Researcher: The target is G/U mismatch-specific DNA glycosylase, with this sequence: MRLHDRDAESASEEYNGLIRTPAPEQPGRHPTGPDVPPAPRPTPAQLRAAQNKTVPDVIAPGLSVLFCGINPGLYTAAIGHHFGRPGNRFWPTLHAAGFTPRLLDPSEELELLPLGYGITNVVARATVGADELTNKEIIAGGAILAAKVREFAPRYLAVLGIGAYRTAFAKPKAVVGLQPDAIGETRVWVLPNPSGLNAHYQGKDLVKVFRQLRDTA

The starting minibinder is: MKKNEKKVEMRISKKAFKRFIGQLKALASMFPNAEISYKYKGGKLTLIIKKSEDPKYNRLAKKIIEKFSR

The predicted pose of the binder on its target:
């Protein structure tokens, strides 16, 4: 068992440890750093090939807020960065609500970690639209998400869409806002889907409800 | 100290130390060849972090260190 904190506990509250990650499976260059130009827009072929691909979570223990989308769209999966479709309001809304000190590009998503934020999804696989997901799939994704939340224990899980929350957690009467049920110690906050296609929430209204969470977290 | 390492020393509460190390572990898990060693005793943290050839890792690690060094 490798519990770094527990190994140090018996030594008069001394904690020692080593964090080491392996070399890449394909030793070679990774595109990195500010000198790498922005990825070009995906071609139609790249978009088609993105069906069922996943995007790695941006996640760490003890985050203030873990944001949770429904599932990746094809554009997002093709570029490999969350909420990456042009016109998605997630990144501008985070900035306007005060989560980030500047407007982040989707390729800058790892900047969220030092700010105390992360990104995951209810369902990991990419589709053209969320309506391709069955209720069974969303329910199974909810169980996986709950386990992930118990493991990483963010202060808040922010589910970006009331429909996905209702289905994933069997809460058919749930409304936007702070939920009465928690996952372990994690409180759940439902926000509107920031997709550019969400006609129920326009710019200022979306920022206002995101800011309510930001001010609470 | 090796030329590819940075040593950081700070006073930090036990609670903040655990959060700080957790965030460094999470960052490191997203990058190959990360190496961080630390010793925490009596409110004092000594951290040795290997510089990466990936400037994004180095910049993000620096931001996390600065957040907890205040």

Modeller: Every structure and effect described here rests on a computed prediction of the interface, not on a measurement.

Researcher: Binder K56, in helix 2, has no steady target contact. Say whether K56R hurts or helps binding.

Modeller: Neither, as predicted. Arginine finds no steady partner either, so the starting design remains the template for further mutations.

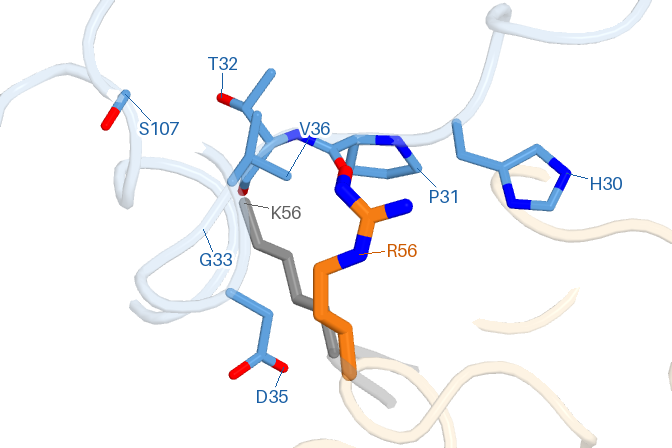
K56R near target T32, D35 and S107, with the old side chain gray, the new one orange and target residues blue. Throughout, dashed lines are the polar contacts of just the one model drawn; the text goes by what most predictions agree on, which may be fewer bonds.

Researcher: Binder loop residue P32 rests against target A23 and P24. Does P32L strengthen the binder's hold?

Modeller: No, predicted binding gets weaker. The candidate cannot be placed reliably; perhaps the loop needs proline's rigidity.

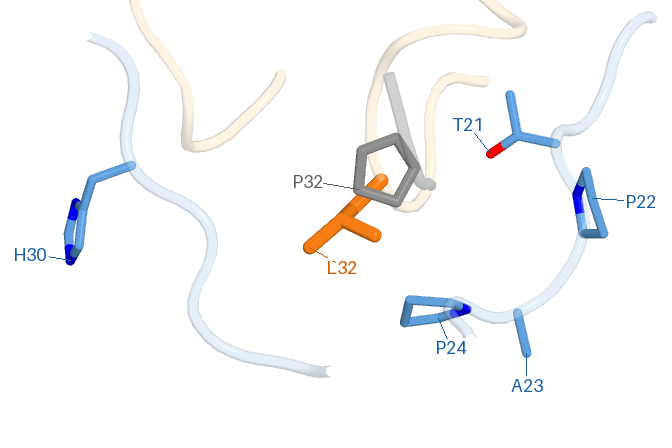
P32L beside target A23 and P24.

Researcher: Binder loop residue D54 grazes target T32 and G33. Tell me plainly whether D54L helps or harms binding.

Modeller: It harms predicted binding. No dependable arrangement emerges, and aspartate's faint contacts don't explain why.

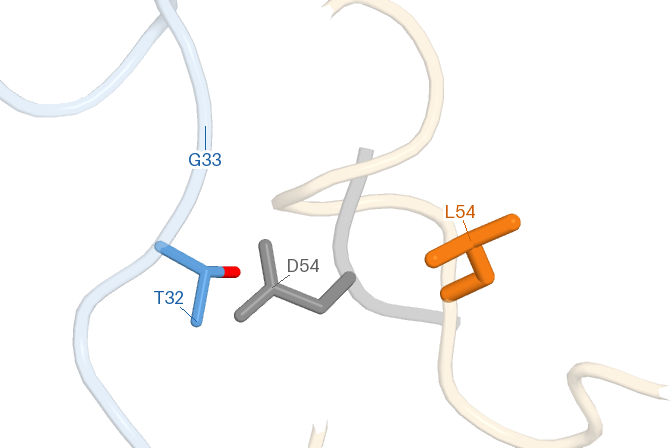
D54L overlaid on the template's pose, near target T32 and G33.

Researcher: Binder M30, in helix 1, lies against target L110 and L113, while binder S37, in strand 2, brushes target G17 and L18. Does M30V+S37L reduce affinity?

Modeller: Yes, modelled affinity seems to decrease, and the binder's placement becomes uncertain. Valine is shorter and less suited to helices, but either mutation could be responsible.

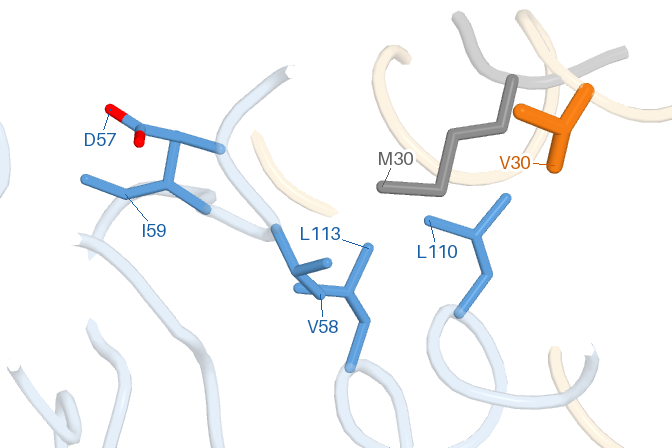
M30V near target D57, L110 and L113.

Researcher: Binder Y40, in strand 2, meets target Y15 through packing and a backbone hydrogen bond, and binder M30 still touches those leucines. State whether M30H+Y40F is favourable or unfavourable.

Modeller: Strongly favourable in the prediction, and this becomes the template. Binder H30 stays against target L110 and adds a hydrogen bond to target D57's backbone, while binder F40 keeps tyrosine's contacts. Histidine's ability to both pack and hydrogen-bond may explain the gain, though this pair alone cannot assign credit.

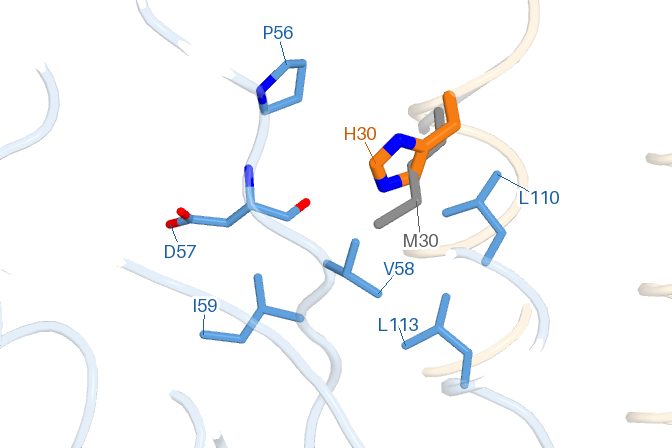
M30H among target D57, L110 and L113.

Researcher: In this template, binder K56 hydrogen-bonds to target S107's backbone. Would K56T be a step backward?

Modeller: No, the prediction is more like standing still. Threonine only skims target T32 and G33, suggesting the bond is dispensable. The template keeps lysine.

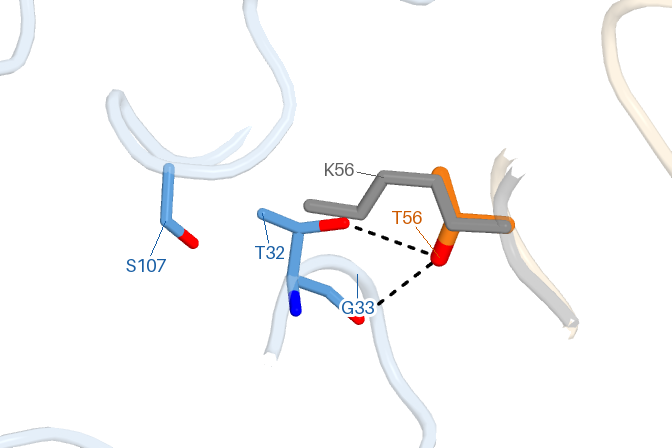
K56T near target T32, G33 and S107.

Researcher: Binder A34, in strand 2, nestles against target T21 and forms backbone hydrogen bonds with it. Binder K67, in helix 2, grazes target L113, P114 and G116. Does A34I+K67Y hurt or help?

Modeller: It hurts predicted binding greatly. Binder I34 keeps alanine's contacts, Y67 has no steady partner, and binder I64 loses target P114, although binder K18 gains target Y15. Isoleucine may crowd the paired strands, but the two effects aren't separated.

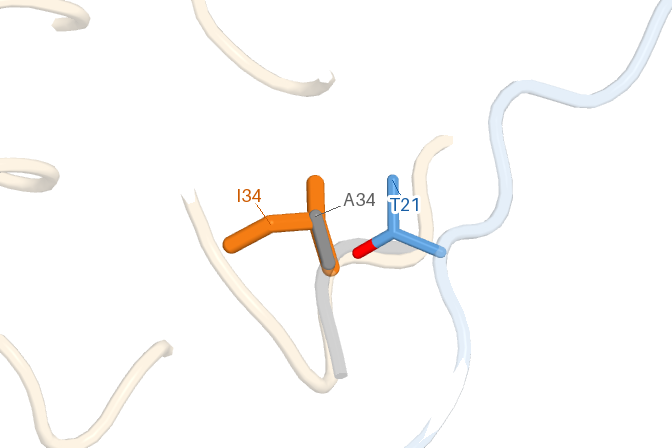
A34I beside target T21.

Researcher: Does A34P alone, at that same contact with target T21, strengthen the hold?

Modeller: No, computed binding gets far weaker. Proline still touches target T21, but binder positions 31, 33 and 34 lose backbone hydrogen bonds to it, while binder A28 gains one. Proline lacks an amide hydrogen, which probably disrupts strand pairing.

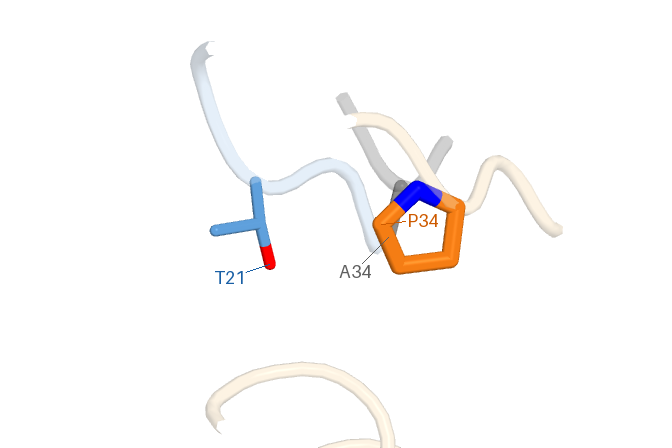
A34P beside target T21.

Researcher: Binder F40 has packing and backbone contacts with target Y15. Plainly, does the reversion F40Y help or harm?

Modeller: Neither, really, by prediction. Both contacts persist, and binder K18 also reaches target Y15. The hydroxyl seems unimportant, pointing to M30H as the source of the earlier gain. The template keeps F40.

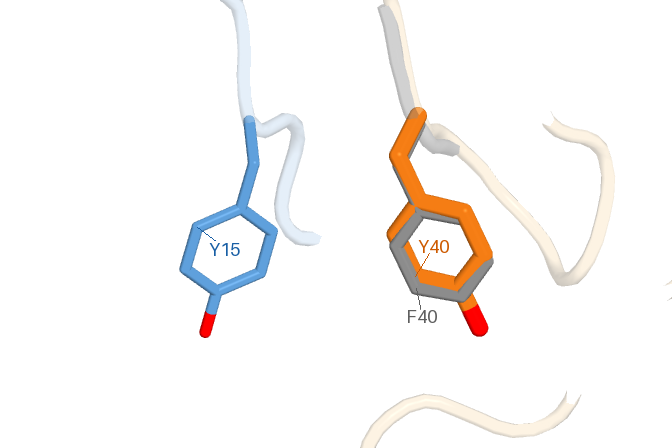
F40Y beside target Y15.

Researcher: Binder F17, in helix 1, also leans on target Y15. Does F17Y reduce affinity?

Modeller: Yes, predicted affinity seems to decrease. The new ring scarcely reaches target Y15, perhaps because a polar hydroxyl fits this spot poorly.

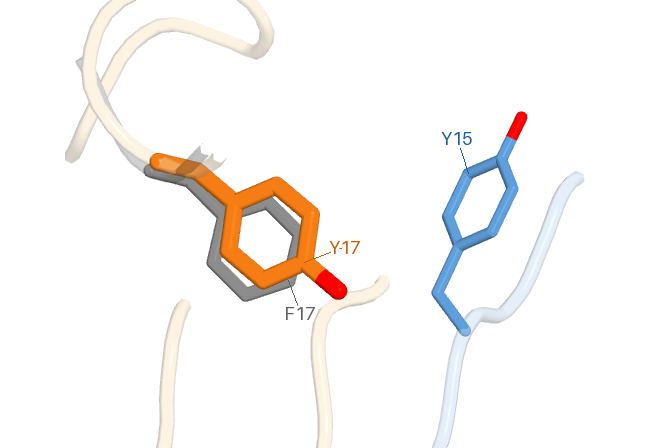
F17Y beside target Y15.

Researcher: In binder helix 1, I21 brushes target I19, and A26 sits against target A60. Is I21W+A26L favourable or unfavourable?

Modeller: Very unfavourable, as modelled. Tryptophan presses against target I19, leucine reaches target V58, I59 and L113, and binder R19 meets target G62. However, binder F17, I36 and K39 lose their packing against target Y15, I19 and N16, respectively. The combined bulk may prop the interface apart.

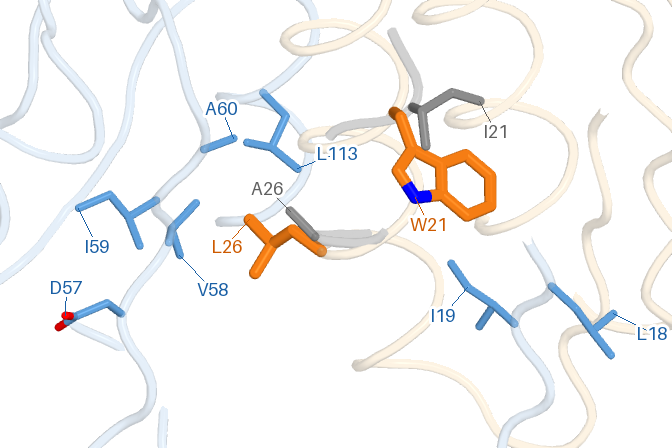
I21W+A26L near target I19, V58, I59, A60 and L113.

Researcher: Binder loop residue G42 skims target A11 and E13. Would G42Y be a step backward?

Modeller: No, predicted binding stands still, and the template is unchanged. Tyrosine only grazes target E13, so its ring apparently adds little.

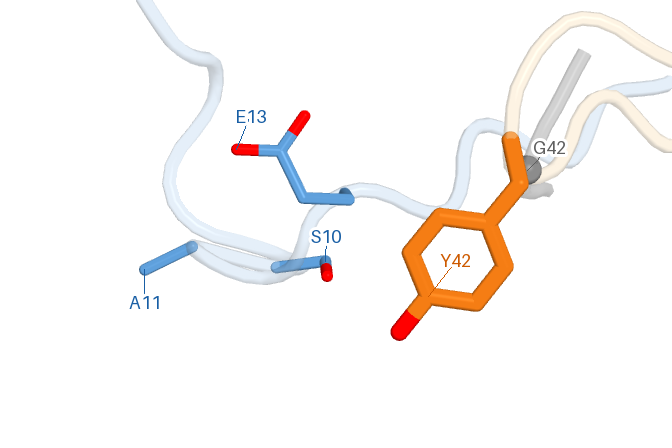
G42Y near target A11 and E13.

Researcher: Binder loop residue F31 touches target L110 and hydrogen-bonds through its backbone to target T21. Binder E35, in strand 2, lies against target L18 and forms a salt bridge with target R20. Say whether F31Y+E35Q hurts or helps.

Modeller: Neither, in the prediction, so the template stays. Tyrosine preserves phenylalanine's contacts, glutamine only brushes target L18 through R20, and binder I64 loses target P114. The salt bridge may be dispensable, unless the mutations offset each other.

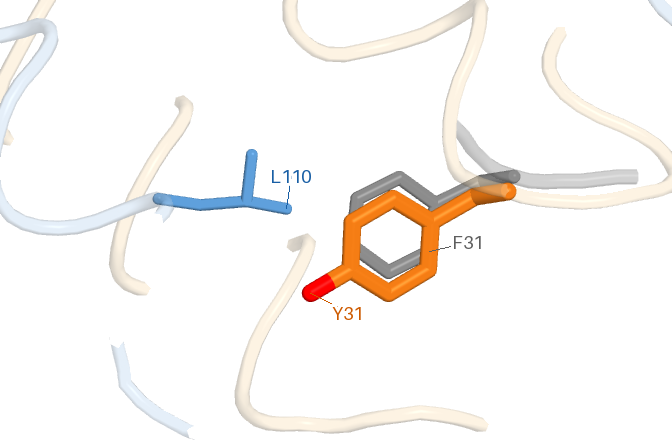
F31Y beside target L110.

Researcher: Binder A26 rests on target A60. Does A26S strengthen the hold?

Modeller: No, expected binding stays roughly where it was. Serine keeps that contact and hydrogen-bonds to target I59's backbone, perhaps just repaying the cost of shedding water. Alanine stays in the template.

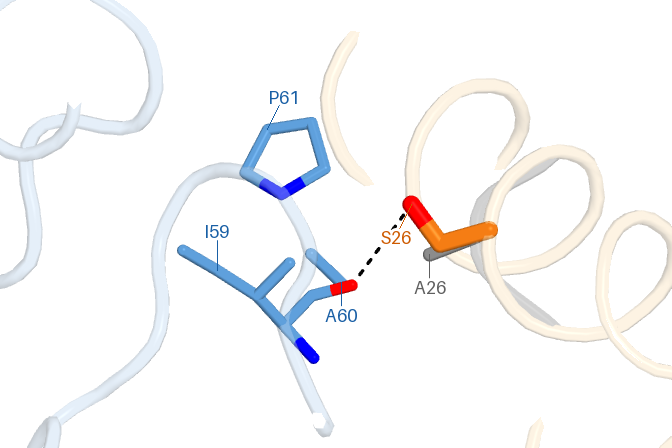
A26S near target I59, A60 and P61.

Researcher: Binder R19, in helix 1, has no lasting target contact. Tell me plainly whether R19I helps or harms.

Modeller: It helps predicted binding and joins the template. Isoleucine only lightly touches target P61 and G62. A smaller, uncharged side chain may suit that loop, but such faint contacts don't explain the gain.

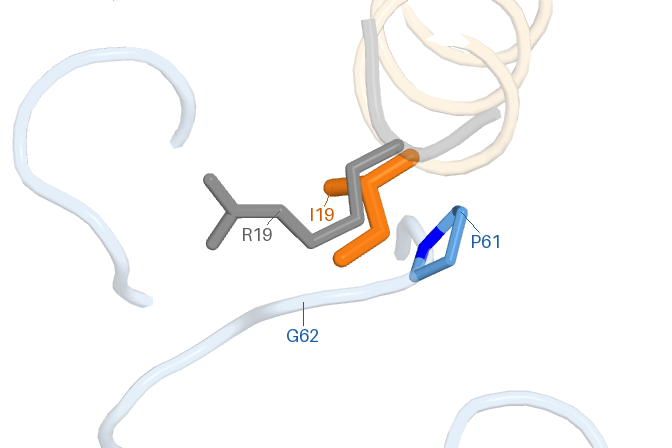
R19I near target P61 and G62.

Researcher: Binder A34 still has its packing and backbone bonds with target T21. Does A34V reduce affinity?

Modeller: Yes, computed affinity seems to fall sharply. Those contacts survive, and binder K39 and K41 even gain packing and a salt bridge, respectively, with target E14, so the contacts don't explain it. Valine usually suits strands, but its branching may be too bulky here.

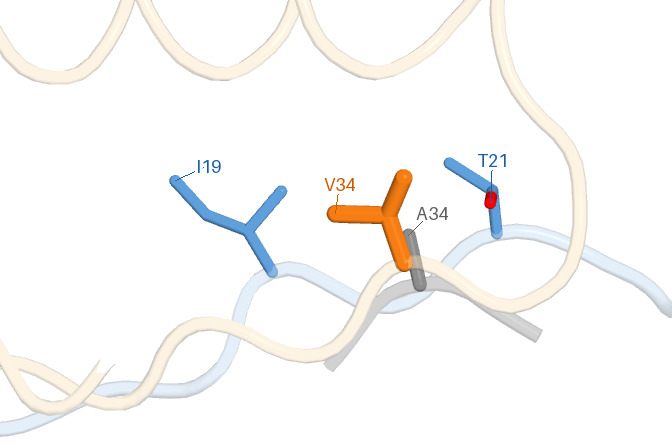
A34V near target I19 and T21, with the old binder overlaid on the new pose.

Researcher: Binder K14, in helix 1, forms a salt bridge with target E13 and both touches and hydrogen-bonds to target Y15. Binder P32 rests against target A23 and P24. State whether K14L+P32D is favourable or unfavourable.

Modeller: Strongly unfavourable, by prediction. Leucine retains only the packing against target Y15, and aspartate only that against target P24, although binder K41 gains a salt bridge with target E14. Lost polar bonds, a looser loop or both could be responsible.

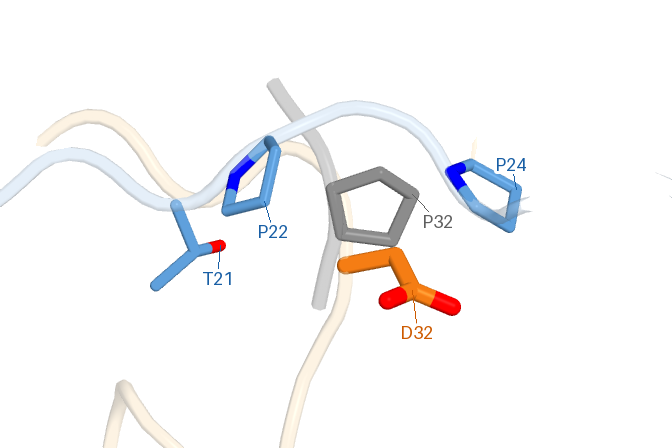
P32D near target T21, P22 and P24, with the old binder overlaid on the new pose.

Researcher: Which candidate is best overall?

Modeller: The one carrying R19I+M30H+Y40F, predicted to bind far better than the start, with a confidently modelled interface: MKKNEKKVEMRISKKAFKIFIGQLKALASHFPNAEISYKFKGGKLTLIIKKSEDPKYNRLAKKIIEKFSR

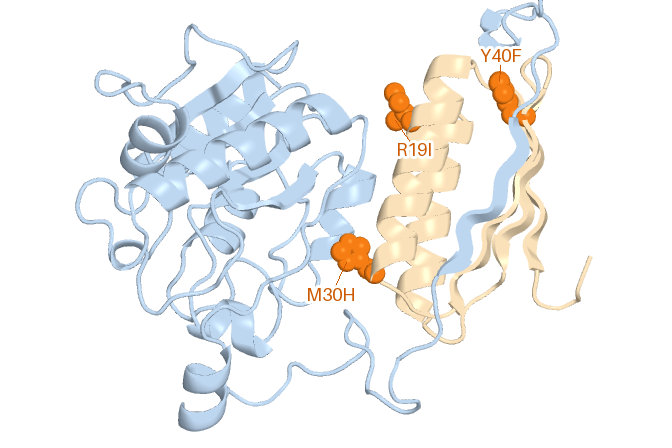
The final complex, with the target pale blue, the binder pale orange and side chains that differ from the start as orange spheres.

Researcher: What does this target want from a binder?

Modeller: The predictions favour a binder strand whose N33, A34, I36, Y38 and F40 pair backbone to backbone along target Y15 through P22. Binder position 34 does best as alanine, with valine and proline each far worse, and the preceding loop does best with P32.

Around target Y15, they favour phenylalanine at binder position 17, either phenylalanine or tyrosine at 40, and probably lysine at 14. Further along helix 1, they favour isoleucine at 19, a small residue at 26, and especially histidine at 30, which reaches both target L110 and the backbone of target D57. In helix 2, binder R59 and K63 form salt bridges with target E111, and binder L60 and I64 cover target P114, though no mutation tests these.

The predictions argue against leucine at binder position 32 or 54, a hydroxyl on binder F17, and enlarging binder positions 21 and 26 together, where new contacts come at the expense of existing ones.